# Design review of a nanobody against an LTXXQ motif family protein

Target, an LTXXQ motif family protein from Aquaspirillaceae: MHGRMMGHMHAAMDPAKVDARLDKLKSALKLSNGQQAGWQRYADFVREQAKQHREQFDKMREQTPPTRAPERMERMSEHMQLRMKSMEAMKDETRRFYDTLTDTQKTAFDQAMPQPRHGKR

Starting nanobody, numbered sequentially rather than by an antibody scheme: QVQLQESGGGLVQAGGSLRLSCAASGTIFRNKDRGWYRQAPGKEREFVATITYDGRAFYADSVKGRFTISRDNAKNTVYLQMNSLKPEDTAVYYCAVLYYTEGGSVYWGQGTQVTVSS

The two are predicted to dock like this:
Amino acid sequence: MHGRMMGHMHAAMDPAKVDARLDKLKSALKLSNGQQAGWQRYADFVREQAKQHREQFDKMREQTPPTRAPERMERMSEHMQLRMKSMEAMKDETRRFYDTLTDTQKTAFDQAMPQPRHGKR
Amino acid sequence: QVQLQESGGGLVQAGGSLRLSCAASGTIFRNKDRGWYRQAPGKEREFVATITYDGRAFYADSVKGRFTISRDNAKNTVYLQMNSLKPEDTAVYYCAVLYYTEGGSVYWGQGTQVTVSS
């Protein structure tokens, strides 16, 4: 694994790939007219979070790595804290949009999201 | 009871501008997202723009860069500045209050006609 493959998560935040994932989700949800405003807010938030994550990742990669192990761990901890703050914001915006969905649409949303374990049950 | 009154519609040449207003009467809507939808003849009503209670704006792709939504919470009023108008922008424009309930409940105004001639 070399430095360009460290960008694997970075490539997943690529605008075209983010847009493709959003288009697939939107197609699966079959939203009503009244749900379109909530969708646009959600989708734009997802795009903005991906852009910010990409920019933060690029900034971290541009910095000279600390030579001492404790300093490298401190920098990684700071990165993880930024990611946690981003996940909290994503959780809140996701819940806001999700609550506008019908039961059928919620099922489609859940199926479109990554699951932590496959095949159980 | 909430009432929404749109104004500012009319006839305009392509490339021109219009500013729509939507005054709300009744209970203060400072904590509600507001928006604009439009409906062309024979088509479904479509989303145009929304603005959150704290001022963040979101737009349909077809109007990004041309339209600007804003709000004045003291007046319970939202605005839609429409620039670089095109004939395809011709529609009845509806002010909306967004409640984010299941199924996407929206409280609509009566609408104002915008006609863009070539």

All structures and changes in binding reported here were computed, not measured.

1. The mutant combining p.Phe58Ile, p.Tyr100Trp, p.Gly104Pro and p.Val106Ile honestly looked like a large step backward in predicted binding. In the parent, here the starting nanobody, CDR2 Phe58 lay against target Arg41 and Asp44, while CDR3 Tyr100 and Val106 rested on target Thr100 and Gly34. The mutant could not be placed reliably. Proline may have strained CDR3, but no mutation was isolated.

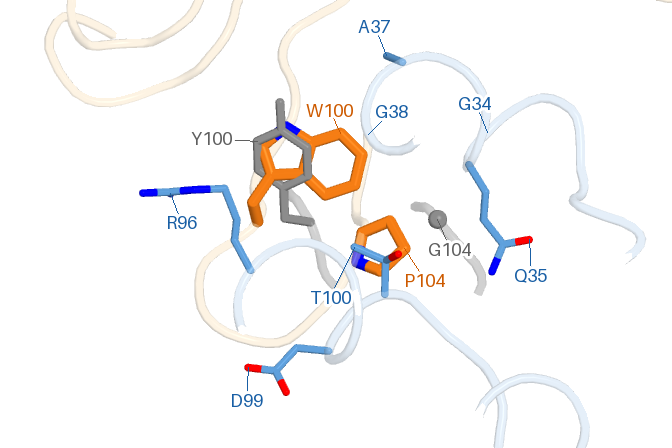
p.Tyr100Trp and p.Gly104Pro on the parent's pose near target Gly34, Gln35 and Thr100, with old side chains gray, new ones orange and target residues blue. Each close-up shows one of several predicted models, with close polar atoms joined by dashes; the discussion ignores those that don't recur across predictions.

2. The consequence of p.Phe58Met, p.Tyr59Trp and p.Gly103Ala was greatly weakened predicted binding, with no dependable pose. The parent's Tyr59 backbone hydrogen-bonded to target Gln40, and its Gly103 backbone to target Ser32 and the backbone of Thr100. Such a close approach may have left no room for even a methyl group.

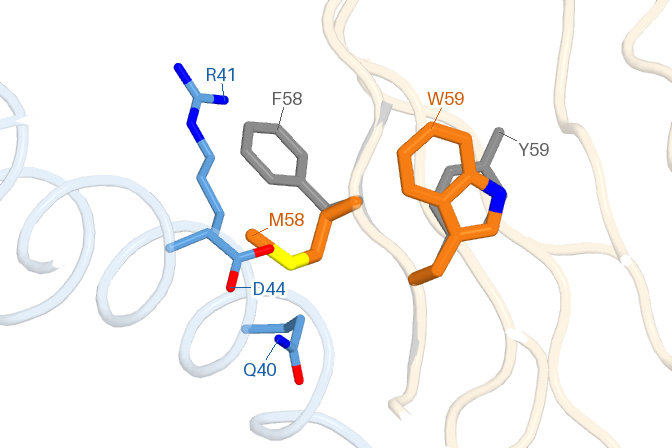
p.Phe58Met and p.Tyr59Trp on the parent's pose, beside target Gln40, Arg41 and Asp44.

3. With p.Ile28Ala, p.Phe58Tyr, p.His100's introduction by p.Tyr100His, and p.Glu102Pro, binding rose, per the model. His100 kept the contact with target Thr100 and also reached target Arg96, hydrogen-bonding to its backbone. Pro102 only grazed the target, but removed a carboxylate near target Asp103, plausibly easing repulsion. Tyr58 stayed against target Arg41, and CDR1 position 28 had no lasting contact either way. This mutant became the parent.

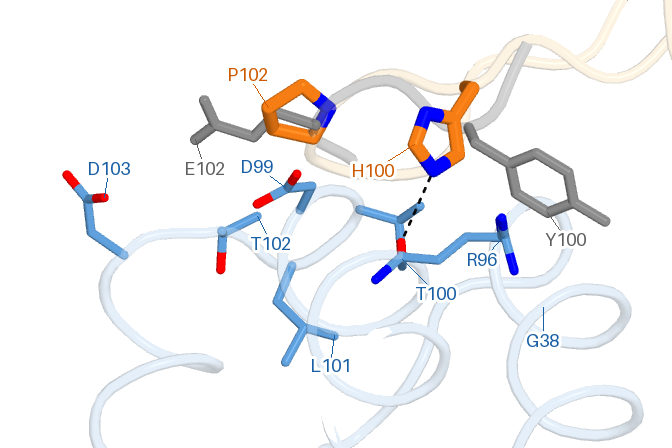
p.Glu102Pro and p.Tyr100His near target Arg96, Thr100 and Asp103.

4. Following p.Thr50Ile, p.Tyr58Leu and p.Pro102Val, the nanobody was predicted to bind much more weakly. Ile50 met target Ala37 as threonine had, Leu58 touched target Ala37 and Arg41, and Val102 settled against target Thr102. Binder His100 lost its packing against target Thr100, but the contacts did not readily explain so large a drop.

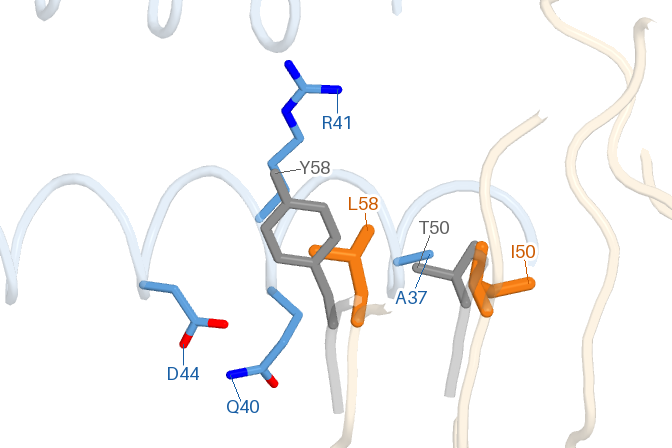
p.Tyr58Leu and p.Thr50Ile beside target Ala37 and Arg41.

5. The p.Tyr58Trp, p.Pro102Lys and p.Gly104Arg mutant looked like a major setback in the predictions. It adopted a different pose, with Trp58 against target Arg41 and Arg96. Pro102 and Gly104 had skimmed the surface around target Thr100, whereas Lys102 and Arg104 made no stable contact. Long, positively charged side chains may have fitted this close-lying loop poorly.

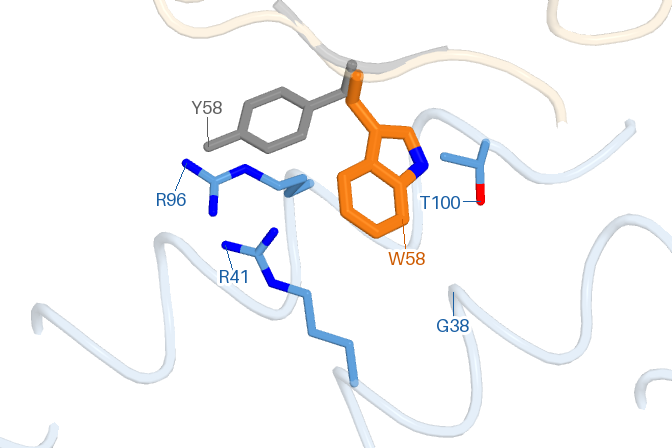
p.Tyr58Trp near target Arg41 and Arg96, with the parent laid onto the new pose.

6. Combining p.Thr50Leu, p.Leu98Tyr and p.Pro102Leu sharply weakened predicted binding, and no credible pose emerged. In the parent, Thr50 sat against target Ala37 and Leu98 brushed it, so enlarging both may have crowded that helix. Any stiffening of CDR3 by Pro102 was also given up.

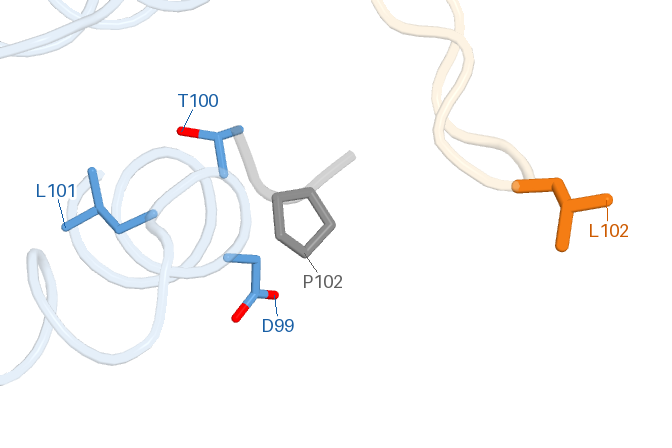
p.Pro102Leu on the parent's pose, near target Asp99, Thr100 and Leu101.

7. When p.Arg56Asp, p.Tyr58Val and p.Tyr59Ser were tried, modelled binding held steady. Asp56 turned a like-charge pairing with target Arg41 into a salt bridge, and Val58 still touched that arginine. Ser59 lost the backbone hydrogen bond to target Gln40, while framework Asp61 gained bonds to target Gln40 and Arg47. Gains and losses may have cancelled, and the parent was kept.

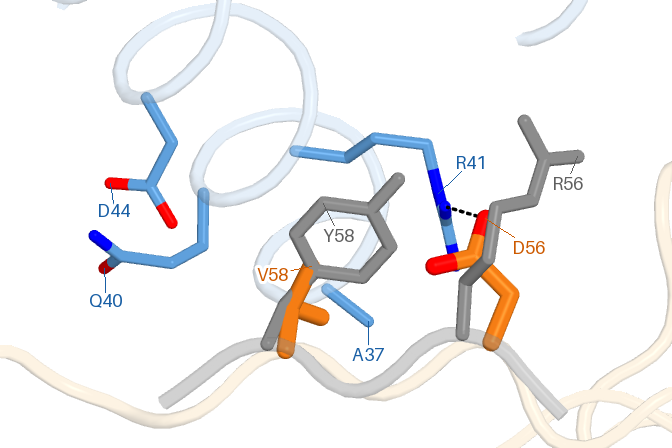
p.Tyr58Val and p.Arg56Asp near target Gln40, Arg41 and Asp44.

8. After p.Tyr58Phe, p.His100Tyr and p.Pro102Asp, the nanobody was expected to bind more weakly. Phe58 and Tyr100 still lay against target Arg41 and Thr100, respectively, but the hydrogen bond to target Arg96 disappeared. Asp102 put a negative charge back near target Asp103. The mutations largely undid the interface changes of mutant 3, which probably explained the decline.

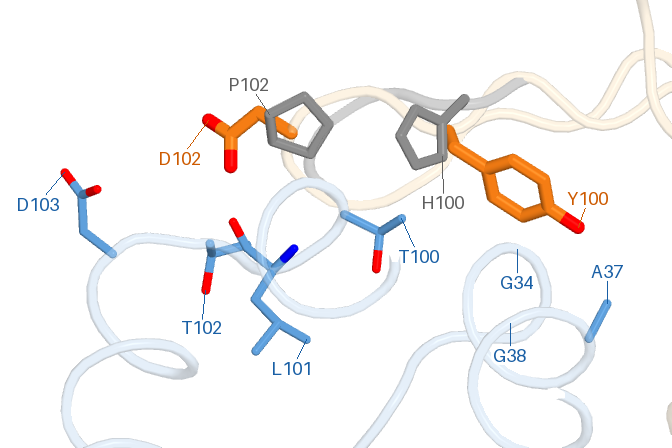
p.His100Tyr and p.Pro102Asp near target Thr100, Thr102 and Asp103.

9. The p.Tyr53Val, p.Arg56Ser and p.Thr101Ile mutant looked like an improvement in predicted binding. Neither Val53 nor Ser56 held a contact, and Ile101, like threonine, only brushed target Thr100. Removing binder Arg56 from beside target Arg41 offered the simplest explanation, though it was not tested alone. The gain came despite His100 losing its packing against target Thr100, and this mutant became the parent.

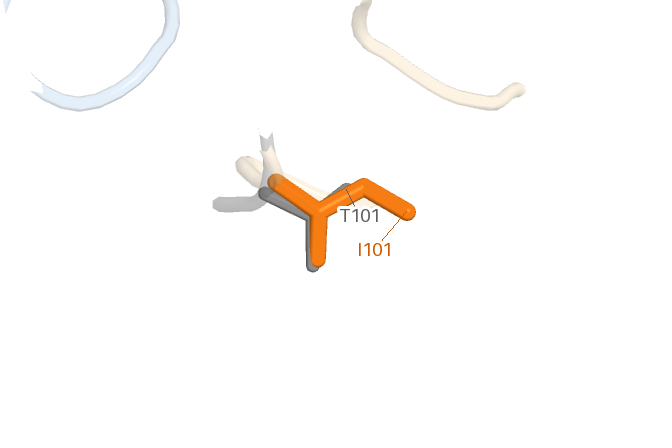
p.Thr101Ile, with no target residue close enough to be drawn.

10. The consequence of p.Thr50Ser, p.Tyr58Asp and p.Gly103Leu was far weaker computed binding, without a trustworthy pose. The parent's Tyr58 both leaned on target Arg41 and hydrogen-bonded to it. Aspartate offered a complementary charge but much less surface, and Ser50 removed a methyl group near target Ala37. Leu103 may also have obstructed the backbone approach to target Ser32 and Thr100.

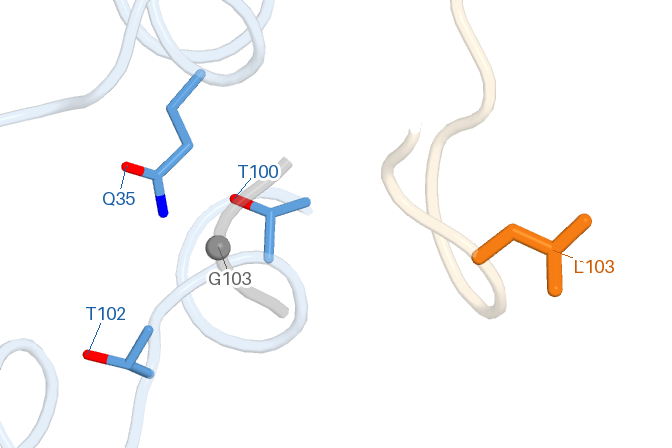
p.Gly103Leu on the parent's pose, near target Gln35, Thr100 and Thr102.

11. With p.Tyr58Phe, p.Pro102Arg and p.Val106Ile, binding dropped steeply, per the model, and placement became uncertain. Phe58 lacked a hydroxyl to offer target Arg41, but the starting design had docked with phenylalanine there. That cast more suspicion on CDR3, where Pro102 had skirted target Asp99 through Thr102, and Val106 had grazed target Asn33 and Gly34.

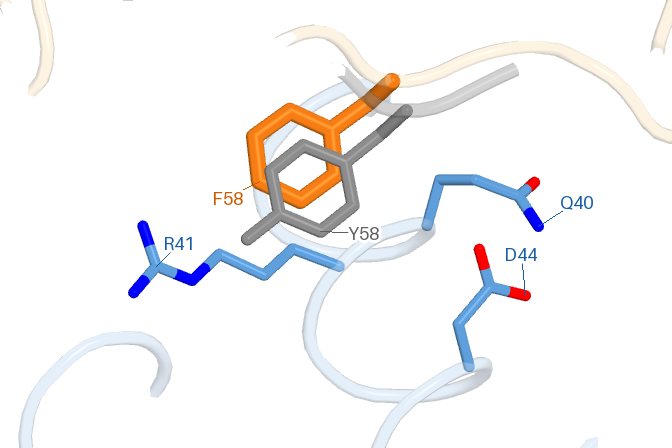
p.Tyr58Phe beside target Gln40, Arg41 and Asp44.

12. Following p.His100Thr, p.Ile101Tyr and p.Pro102His, the nanobody was predicted to bind far more weakly. All three CDR3 positions had touched target Thr100 only lightly. Thr100 and His102 of the binder still did, while Tyr101 lost contact. These small differences did not account for the result, so the loop's shape may have mattered more.

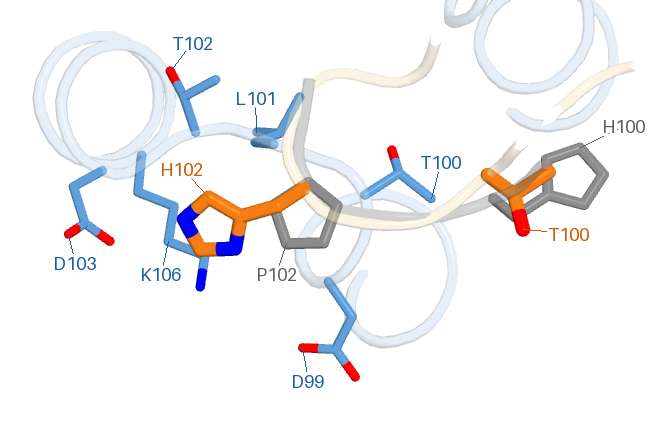
p.Pro102His and p.His100Thr near target Thr100, Thr102 and Asp103.

13. The p.Tyr58Trp and p.Gly103Ser mutant honestly looked like a long step backward, with no convincing predicted pose. Tryptophan replaced the phenol that had bonded to target Arg41 with a bulkier ring, and serine added a side chain where the backbone had met target Ser32 and Thr100. Either could have been responsible.

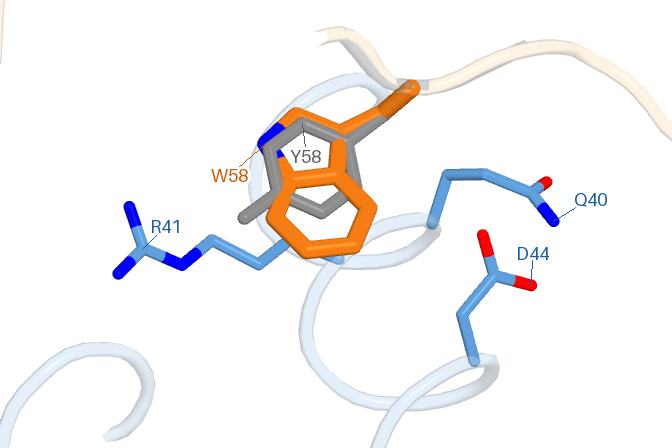
p.Tyr58Trp beside target Gln40, Arg41 and Asp44.

14. Together, p.Thr50Asn, p.Tyr58Ser, p.Gly103Asp and p.Ser105Arg severely weakened predicted binding and left the pose unresolved. Asn50 was more polar than the threonine against target Ala37, Ser58 removed the ring at target Arg41, and Arg105 added bulk near target Gly34. Asp103 of the binder may have disrupted the backbone bonding that glycine allowed.

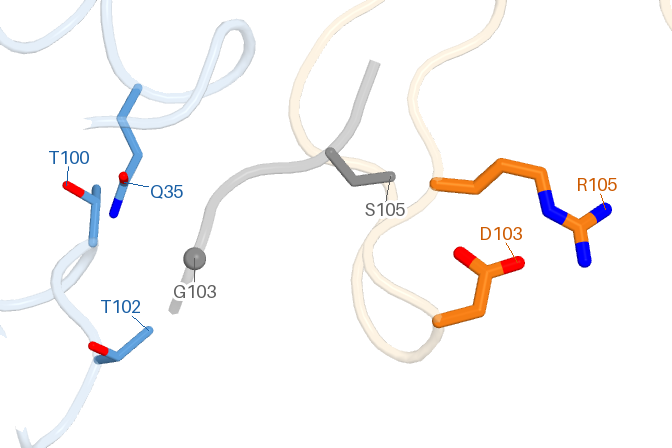
p.Gly103Asp and p.Ser105Arg on the parent's pose, near target Gln35, Thr100 and Thr102.

15. When p.Leu98Ile and p.Ser105Gln were tried, modelled binding rose. Leu98 had only brushed target Ala37, whereas Ile98 sat firmly against it, perhaps because branching nearer the backbone suited that small methyl group. Gln105 grazed target Gly34 much as serine had. The contacts pointed to Ile98, without isolating it, and this mutant became the parent.

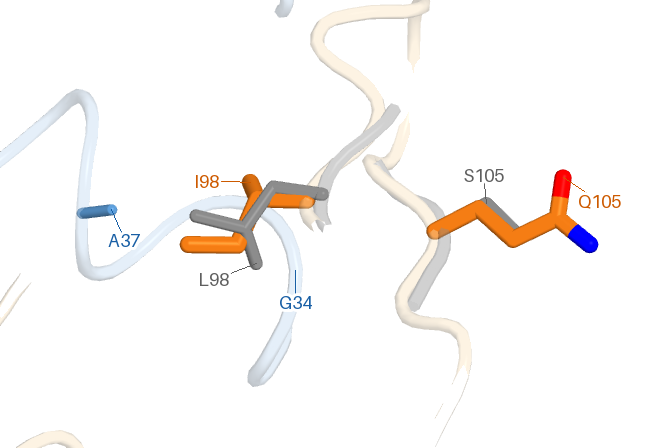
p.Leu98Ile and p.Ser105Gln beside target Gly34 and Ala37.

16. After p.Tyr59Thr, p.His100Thr and p.Gly104His, the nanobody was expected to bind much more weakly. Thr59 kept the backbone hydrogen bond to target Gln40. His104 pressed against target Gly34, Gln35 and Thr100, which glycine had merely skimmed, while binder position 100 lost its contacts and Ile98 lost its packing on target Ala37. The added ring may have propped CDR3 away from the surface.

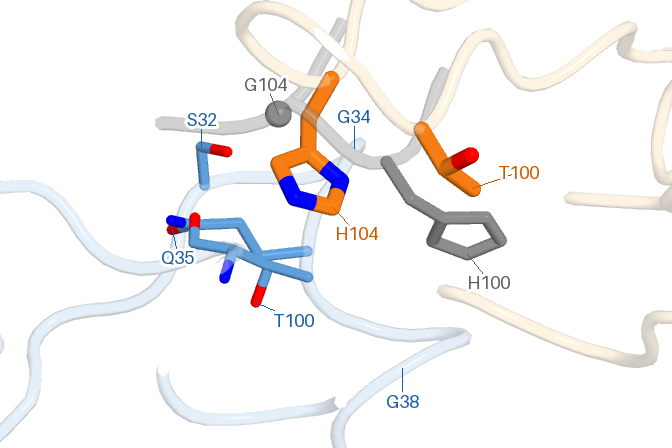
p.Gly104His and p.His100Thr near target Gly34, Gln35 and Thr100.

17. The p.Ile98Leu and p.Ile101Tyr mutant looked like a large step backward in predicted binding. Leu98 returned to a glancing contact with target Ala37, and Tyr101, like isoleucine, just touched target Thr100. A regained hydrogen bond from Tyr58 to target Arg41 did not compensate. Earlier parents had tolerated Leu98, so Tyr101, also present in mutant 12, probably contributed.

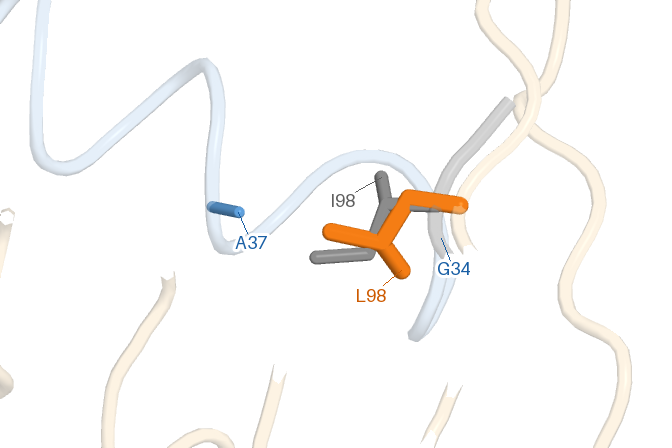
p.Ile98Leu beside target Gly34 and Ala37.

Mutant 15 was the best design overall, with a confidently modelled interface and far better predicted binding than the start. It carried p.Ile28Ala, p.Tyr53Val, p.Arg56Ser, p.Phe58Tyr, p.Leu98Ile, p.Tyr100His, p.Thr101Ile, p.Glu102Pro and p.Ser105Gln.

Final sequence: QVQLQESGGGLVQAGGSLRLSCAASGTAFRNKDRGWYRQAPGKEREFVATITVDGSAYYADSVKGRFTISRDNAKNTVYLQMNSLKPEDTAVYYCAVIYHIPGGQVYWGQGTQVTVSS

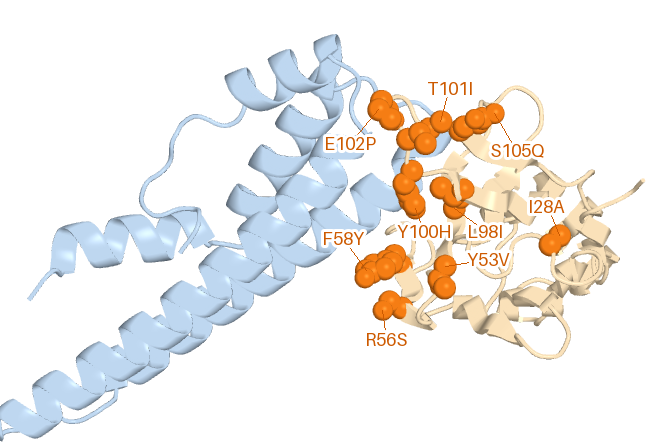
The final complex, with the target pale blue, the binder pale orange and side chains that differ from the start as orange spheres.

The predictions favored a binder lying closely along the target helix from Asn33 to Arg47. Much of that interface came from framework residues that were never varied. Binder Tyr37 and Trp108 met target Asn33, Phe47 covered target Gln36, Ala37 and Gln40, and Asp61 and Lys64 formed salt bridges with target Arg47 and Asp44, respectively. Target Ala37 appeared to suit the compact, branched Thr50 and Ile98. At target Gln40 and Arg41, the predictions favored Tyr58, the backbone hydrogen bond from position 59 and no positive charge at 56, although Val58 was tolerated alongside Asp56 and Ser59.

In CDR3, they favored Gly103 for backbone bonding to target Ser32 and Thr100, Gly104 for a close fit, and His100, Ile101 and Pro102 ahead of them. They argued against acidic residues at 102, tyrosine at 101, tryptophan at 58 and replacing Thr50 or either glycine. Every mutant combined several mutations, so these preferences remained inferences.